# Designing a nanobody against the toxin Doc

The target is the toxin Doc from Thermaceae: MKPTRWLSVAEVMLLHDLALEMHGGEPGCLDPGRLESAVLQAQAEFGGQLLHPTLHEQAAAYLFHIATGHTFVDGNKRTGLLAALTFLELNSSPCTLSEDAAYELALAVGRGELDKAQIAARLRNLEG

The starting nanobody, numbered sequentially along its chain: EVQLVESGGGLVQAGGSLRLSCVASGITFRDHLLAWYRQPPGNERDWVATILLGRLFYADSVKGRFTVSRDNAKNTLYLQMNSLEPEDTATYYCWDFNSKIWGQGTLVTVSS

A model of the two together, with the target as the first chain:
């Protein structure tokens, strides 16, 4: 059983830099403490057990909390998506969504249309 | 002393190929966010390609023609450029987001 490779705040900030290079937008982190809280949600525990027990639920937590946390001036949705996809790659479970489908997922998350369980299901992409 | 040194540029005919290298000394590239940028004559520096944590990203203008890779044992970042076009003419720079270091650049000229 391999230990899970979690993303650090510093790694998410690099993913934000990349999101701005790819898609534009203004730099800046509005609230470093809120960013840290968003990043830590994927590994959050209750009673000594992970709140998000599977890799895809953990990836969904990255996408959800970063995309909706309003921690960056711009690029919150795309940074959240990059974090989720990069997390899955680092844990040997790469997401198979097309670029278009992944982007539409991030938009739906930003519009408040999906909960974390629904995001995890989309990231599993078992029918694709 | 920390340095990034690009090499592999030169004059090539349209449709040709070149492979650029960027060798780091004084730092280790492992797990760094690394990128290639290019600056066409008289223009701003443009993003070309990025490698981060095993993932590869490309500007639309180079997708399918350019491939970024790295060899951690040699502390080297690569850019394989195929199907070169005159608009690819530029000075190509290696950039390390983690250390905030630019290379000196290597000139690529694509003749028609």
């Amino acid at each position: 059983m391999k230990p899970t490779r979690w993303l650090s705040v510093a790694e998410v900030m690099l993913l934000h830099d990349l999101a701005l290079e790819m898609h534009g937008g203004e730099p800046g982190c509005l609230d470093p403490g809120r960013l840290e809280s968003a990043v830590l949600q994927a590994q959050a525990e209750f009673g000594g057990q992970l709140l998000h027990p599977t890799l895809h639920e953990q990836a969904a937590a990255y996408l959800f909390h970063i995309a909706t946390g309003h921690t960056f001036v711009d690029g919150n949705k795309r940074t959240g998506l990059l974090a989720a996809l990069t997390f899955l790659e680092l844990n040997s479970s790469p997401c198979t969504l097309s670029e278009d489908a992944a982007y539409e997922l991030a938009l739906a998350v930003g519009r408040g249309e999906l909960d974390k369980a629904q995001i995890a299901a989309r990231l599993r992409n078992l029918e694709g | 002393e920390v340095q990034l040194v690009e090499s592999g540029g030169g004059l090539v005919q349209a449709g040709g190929s070149l492979r650029l290298s960027c060798v780091a000394s004084g730092i280790t590239f492992r797990d760094h966010l690394l990128a290639w940028y290019r600056q066409p004559p008289g223009n701003e520096r443009d993003w070309v390609a990025t490698i981060l944590l095993g993932r590869l990203f490309y500007a639309d203008s180079v997708k399918g023609r350019f491939t970024v890779s790295r060899d951690n044992a040699k502390n080297t970042l690569y850019l394989q450029m195929n199907s070169l076009e005159p608009e690819d003419t530029a000075t190509y720079y290696c950039w390390d987001f983690n250390s905030k270091i630019w290379g000196q650049g290597t000139l690529v000229t694509v003749s028609s």

Every structure and binding outcome here is a computed prediction, and none comes from measurement.

## The CDR loops and the target helices

Problem: In round 1, is predicted binding better after the binder substitutions G54R and R55M?

Solution: Yes, far better, and this variant becomes the parent sequence. In CDR2, G54 only grazes target E89, whereas R54 forms a salt bridge with it. M55 gives up the arginine's hydrogen bond to target T86 but still packs against L85, T86 and E89. Moving the positive charge plausibly suits this acidic spot, though the two substitutions cannot be credited separately.

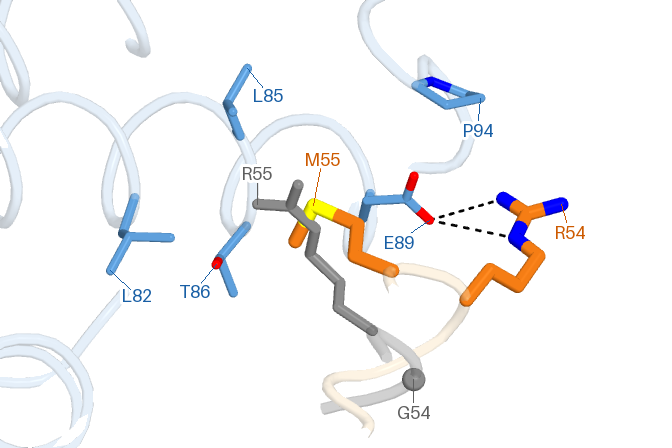
G54R and R55M near target L85, T86 and E89, with old side chains gray, new ones orange and target residues blue. Here and below, any dashes link polar atoms that lie close in one sampled model; the text follows the consensus of the predictions, so the two can differ.

Problem: In round 2, do D31V, L52S and N98M improve predicted recognition of the target?

Solution: No, recognition worsens greatly, and no reliable pose emerges. Binder D31 has no steady contact, L52 brushes target L15, L18 and T86, and N98 brushes L14. Such light contacts do not explain so large a drop.

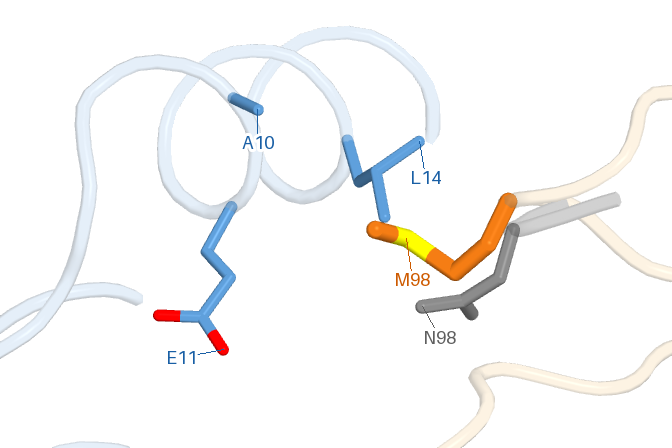
N98M near target A10, E11 and L14, with the variant laid onto the earlier pose.

Problem: In round 3, is the L33I, L53V, R54L variant predicted to bind worse than the parent sequence?

Solution: Yes, it is worse. I33 keeps target L14 but loses L18, and uncharged L54 cannot form the salt bridge with target E89. V53 adds E89 to its packing on target L90, apparently too little to compensate.

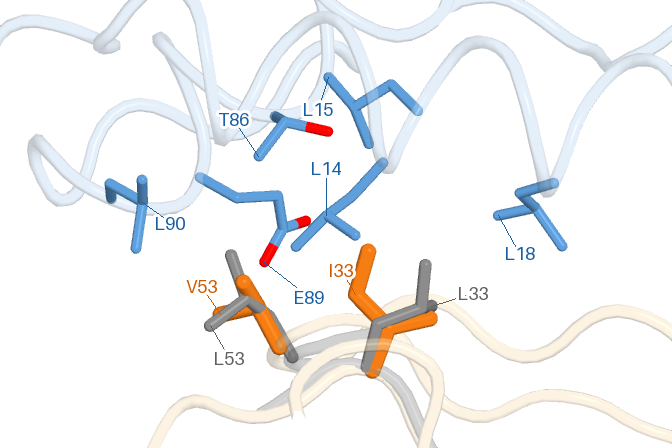
L33I and L53V near target L14, L18, E89 and L90.

Problem: In round 4, with F57L and K100Q swapped in, is the binder predicted to hold the target any differently?

Solution: Yes, it holds far less well and takes a different pose. F57 covers a hydrophobic patch of target L18, M22 and L82, while K100 in CDR3 pairs with target D17. Afterward, L57 lies against target L90, and Q100 meets target C95, T96 and L97. Losing the ring, the charge or both may unseat the binder.

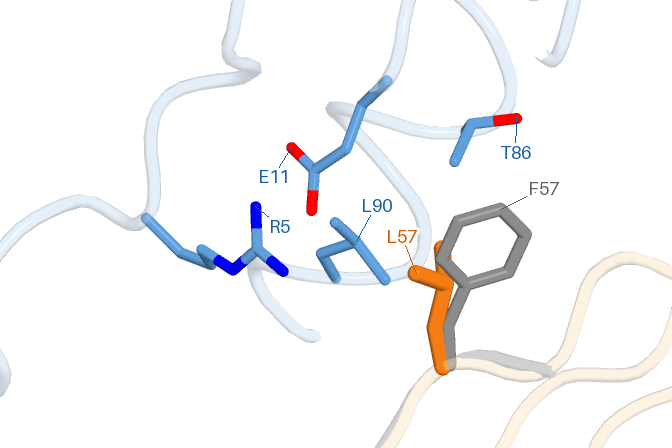
F57L near target R5, E11, T86 and L90, with the old binder laid onto the new pose.

Problem: In round 5, is predicted binding better after T28K, L33M and S99N?

Solution: Better, yes, and all three enter the parent sequence. M33 packs on target L14 and L18 just as leucine does, and binder positions 28 and 99 make no steady contact before or after. Target E21 gains binder W47 as a packing partner and loses F97. These small shifts leave the gain unexplained.

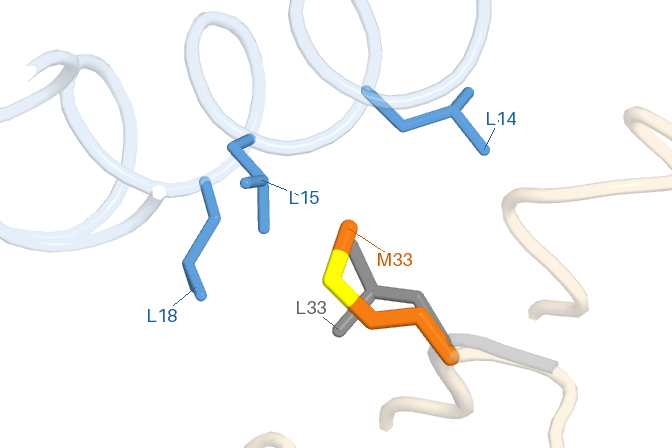
L33M beside target L14, L15 and L18.

## CDR2 and the surface from L18 to L90

Problem: In round 6, do M55R and F57Y improve predicted recognition?

Solution: No, recognition is about the same, and the parent sequence stays. Y57 covers the same three target residues as phenylalanine. R55 hydrogen-bonds to target T86 and takes over the E89 salt bridge, leaving R54 with a backbone hydrogen bond to E89. The bridges from binder K63 to target E99 and from K100 to target D17 disappear, so gains and losses may cancel.

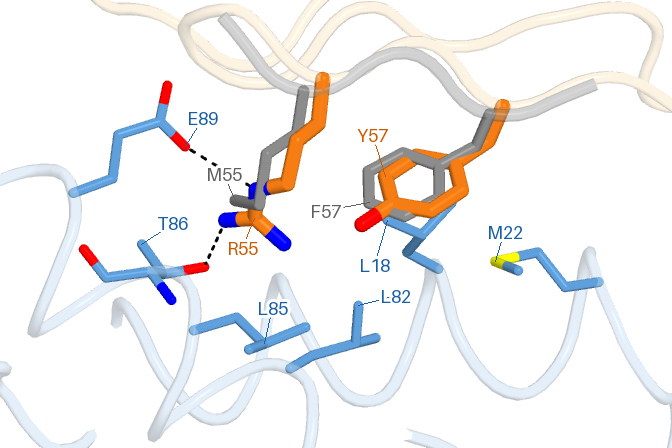
M55R and F57Y near target L18, M22, L82, T86 and E89.

Problem: In round 7, is the L52F, L53I, R54Y variant predicted to bind worse than the parent sequence?

Solution: Yes, much worse. F52 packs against target E11, L15 and T86, but binder M33 slips from target L18 to L15. I53 keeps target L90 and loses E89, while Y54 merely packs against E89. The added bulk seems a poor trade for the salt bridge.

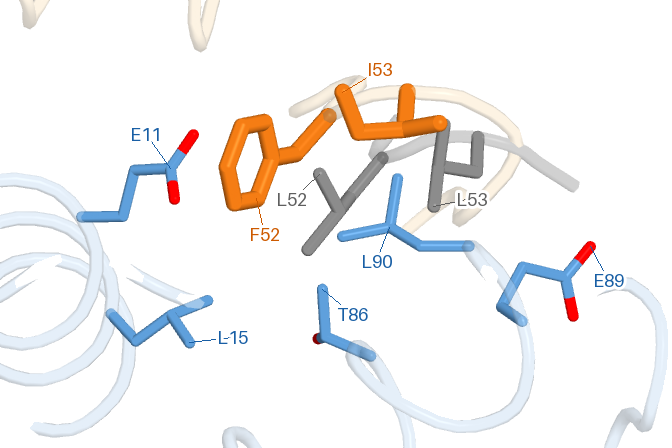
L52F and L53I near target E11, L15, E89 and L90.

Problem: In round 8, do D31G, R54H and F57A change the predicted hold on the target?

Solution: Yes, it weakens sharply, and the binder cannot be placed with confidence. Alanine is too small to cover target L18, M22 and L82, and mostly neutral histidine is a weaker partner for target E89. Either could matter more than losing D31's glancing contact with target R5.

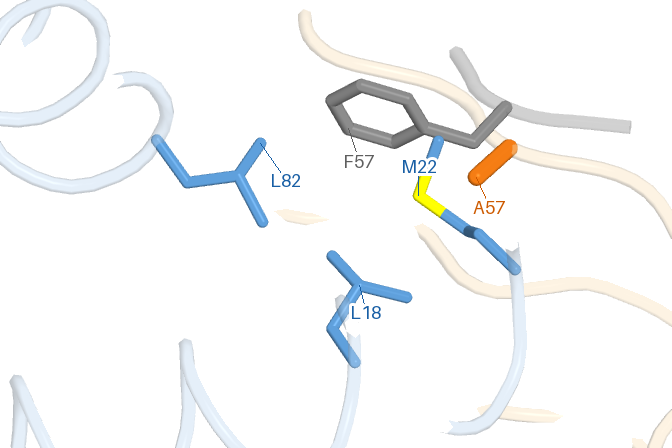
F57A beside target L18, M22 and L82.

Problem: In round 9, is predicted binding better after L53I and N98D?

Solution: No, it is worse. I53 retains target E89 and L90, and D98 brushes target L14 as asparagine does. However, binder F97 and K100 both lose target D17. A new negative charge in CDR3 may sit badly near that acidic residue.

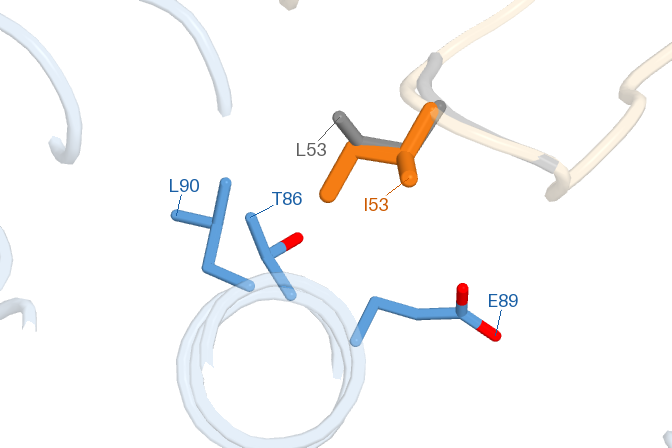
L53I beside target T86, E89 and L90.

Problem: In round 10, do K28T, M55L and N99S improve predicted recognition?

Solution: No, recognition worsens. L55 keeps target L85 but trades T86 for E89, and the bridge from K100 to target D17 is lost. Flexible methionine may fit better, but the reversions at binder positions 28 and 99 could also matter, despite making no steady contact.

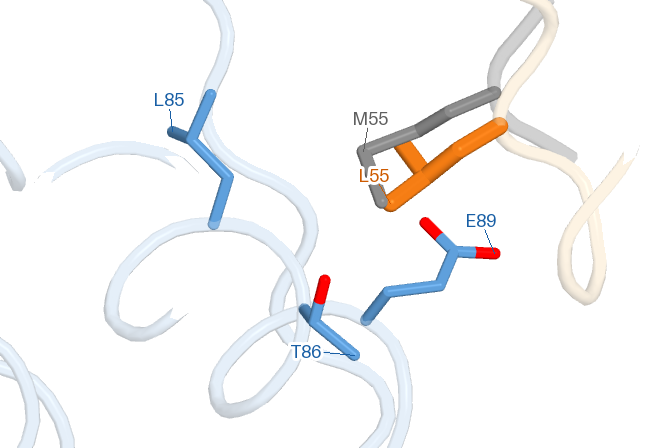
M55L beside target L85, T86 and E89.

## CDR2, CDR3 and the acidic residues D17 and E89

Problem: In round 11, is the T50R, L53Y, K100I variant predicted to bind worse than the parent sequence?

Solution: Yes, far worse, with no dependable pose. A long, charged arginine replaces the small threonine against target L18, a bulky ring replaces the leucine against target E89 and L90, and isoleucine cannot pair with target D17. Any of these could be responsible.

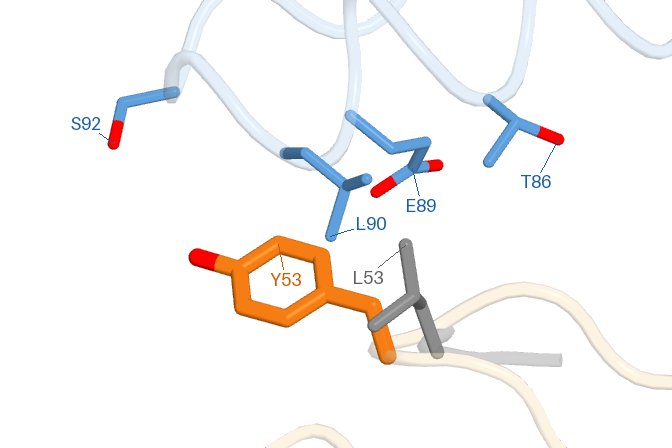
L53Y near target T86, E89, L90 and S92.

Problem: In round 12, with L52N, R54G and F57R swapped in, does the predicted hold differ?

Solution: Yes, it is far weaker, and the pose is uncertain. G54 has no side chain to reach target E89, N52 adds polarity near target L15, and R57 puts a charge where the ring covers target L18, M22 and L82. Burying that charge is probably costly.

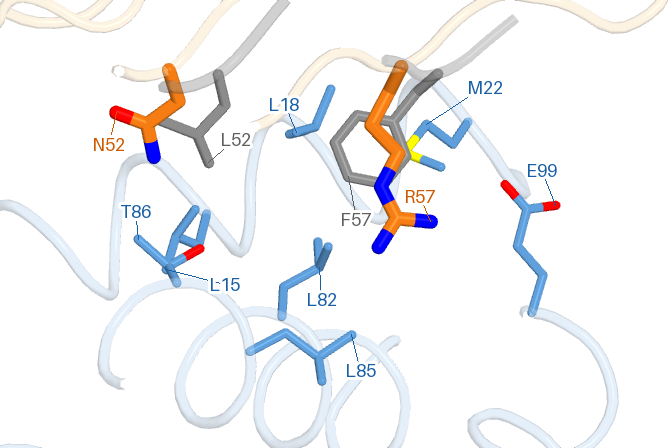
L52N and F57R near target L15, L18, M22 and L82.

Problem: In round 13, is predicted binding better after L53K and K100F?

Solution: No, it is far worse, and no trustworthy pose is found. Lysine might seem a match for target E89, but L53 also packs on hydrophobic target L90. Meanwhile, F100 lacks the charge that pairs with target D17.

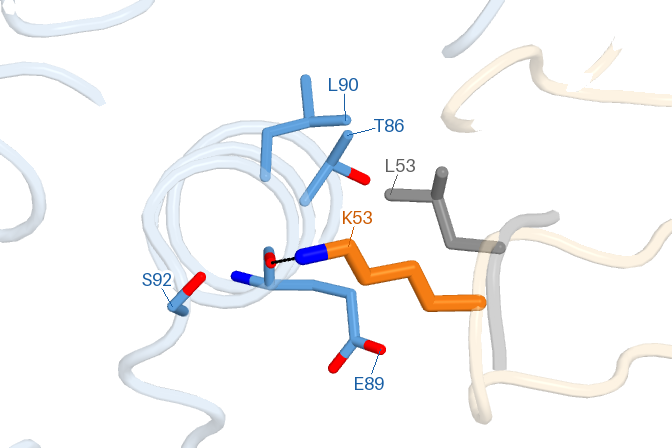
L53K near target T86, E89 and L90.

Problem: In round 14, do D31K, L53K and K100M improve predicted recognition?

Solution: No, recognition worsens greatly and the pose shifts. K53 moves to target L18, M100 leaves target D17 for T96, L97 and S98, and K31 has no steady partner. Binder M33 loses target L18, M55 loses T86, and Y37 loses its hydrogen bond to E21. As in round 13, positions 53 and 100 change together, so their effects remain entangled.

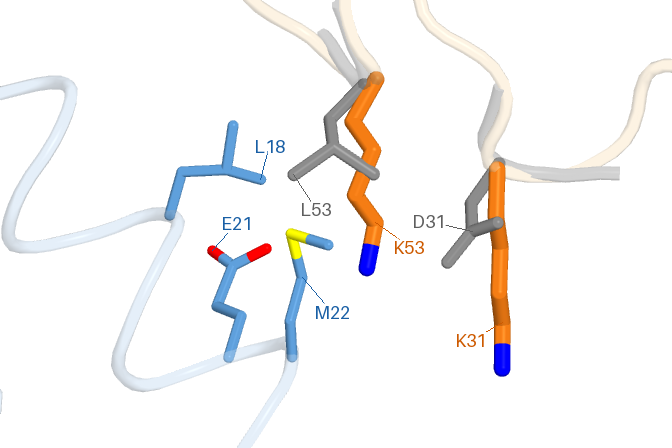
D31K and L53K with target L18, E21 and M22, the old binder laid onto the new pose.

Problem: In round 15, is the D31G, R54I variant predicted to bind worse than the parent sequence?

Solution: Yes, much worse. I54 packs against target E89 without a salt bridge, and G31 loses a faint contact with target R5. The missing charge is a likely cause, although glycine could also loosen CDR1.

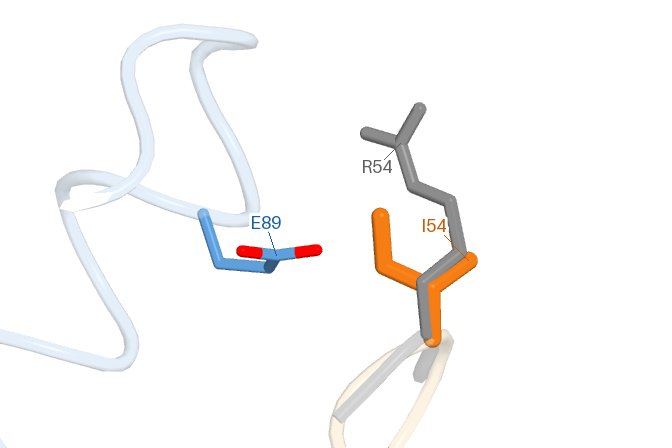
R54I beside target E89, with the old binder laid onto the new pose.

Problem: In round 16, do R54K and N98D change the predicted hold?

Solution: Yes, it weakens. K54 is still positive but hardly reaches target E89, suggesting that arginine's length and shape matter too. D98 still grazes target L14, and the bridge from K100 to target D17 vanishes, as it does with N98D in round 9.

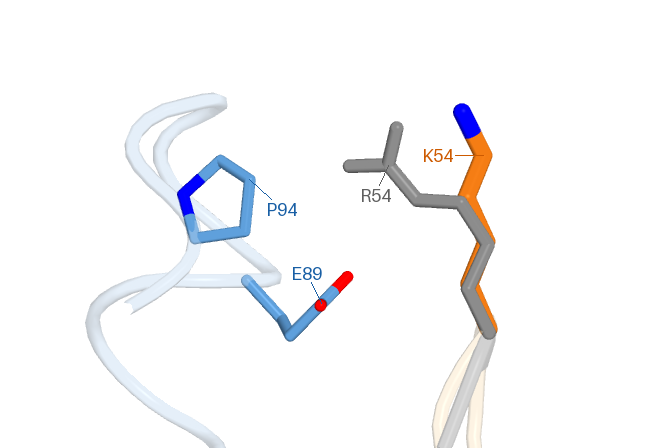
R54K near target E89 and P94.

## CDR1 and the hydrophobic patch around L18

Problem: In round 17, is predicted binding better after F29A and D31E?

Solution: Better, yes, and both join the parent sequence. Binder position 29 has no steady contact either way, and E31 drops the faint contact with target R5. The contacts do not account for the gain, which might come from the shape of CDR1.

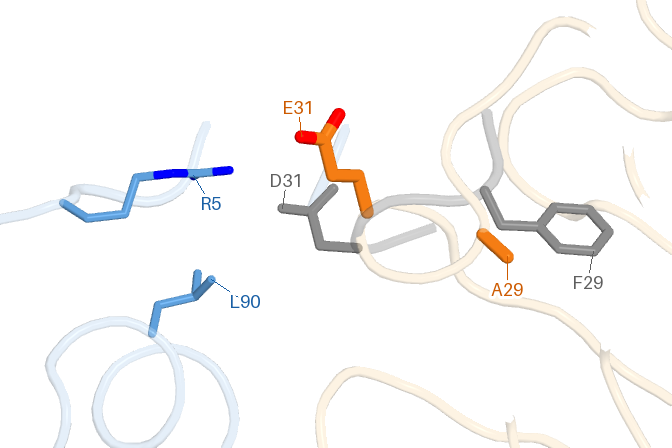
F29A and D31E with target R5 and L90.

Problem: In round 18, do M33F, R54N and F57W improve predicted recognition?

Solution: No, recognition is far worse. F33 keeps target L14 but exchanges L18 for L15, and binder M55 loses target L85. W57 still covers target L18, M22 and L82. N54 only grazes target E89, but so does R54 in this parent sequence, so crowding by the larger rings is a plausible cause.

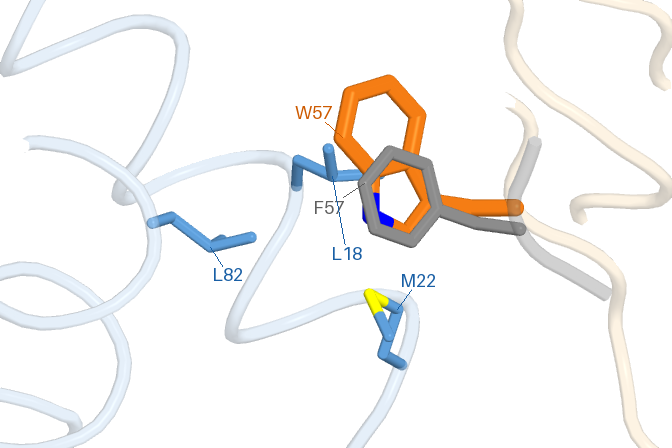
F57W beside target L18, M22 and L82.

Problem: In round 19, is the T50R, L52F variant predicted to bind worse than the parent sequence?

Solution: Yes, far worse, with no convincing pose. T50 packs against target L18, and L52 lightly meets target L15 and T86. Both replacements are larger and may not fit, and each also appears in an earlier variant that fares badly.

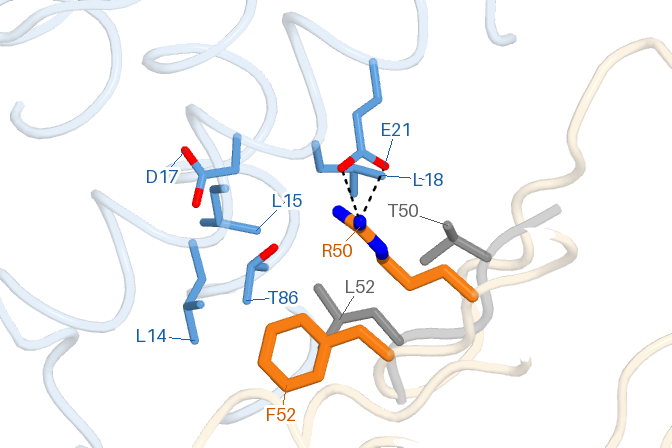
T50R and L52F near target L14, L15, L18 and T86.

## The whole interface

The best design comes from round 17 and carries T28K, F29A, L33M, D31E, G54R, R55M and S99N. It has a confidently modelled interface and is predicted to bind far better than the start.

Its sequence is: EVQLVESGGGLVQAGGSLRLSCVASGIKAREHMLAWYRQPPGNERDWVATILLRMLFYADSVKGRFTVSRDNAKNTLYLQMNSLEPEDTATYYCWDFNNKIWGQGTLVTVSS

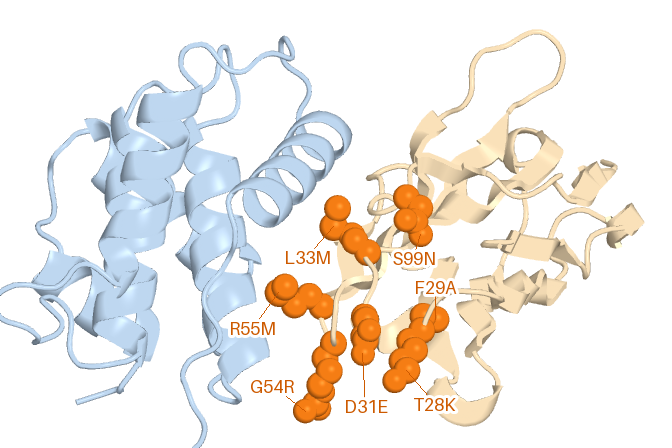
The final complex, with the target pale blue, the binder pale orange and side chains that differ from the start as orange spheres.

The predictions favor a close hydrophobic fit over the target's helices. Binder M33, W47, T50 and F57 surround target L18, with F57 also covering M22 and L82, and tyrosine appears tolerable in its place. Binder L53 and M55 supply aliphatic packing across target L85, T86, E89 and L90. Binder Y37 hydrogen-bonds to target E21, F97 rests on D17, and neutral N98 on L14.

Around this core, the predictions favor positive side chains facing the target's acidic residues: binder K63 at E99, R54 near E89 and K100 near D17. Only the first is a salt bridge in the final model, but every variant replacing R54 or K100 fares worse.

They disfavor small or charged residues at binder position 57, extra bulk at 50 and 52, lysine at 53 and aspartate at 98. These substitutions are only ever tested alongside others, so each preference remains an inference.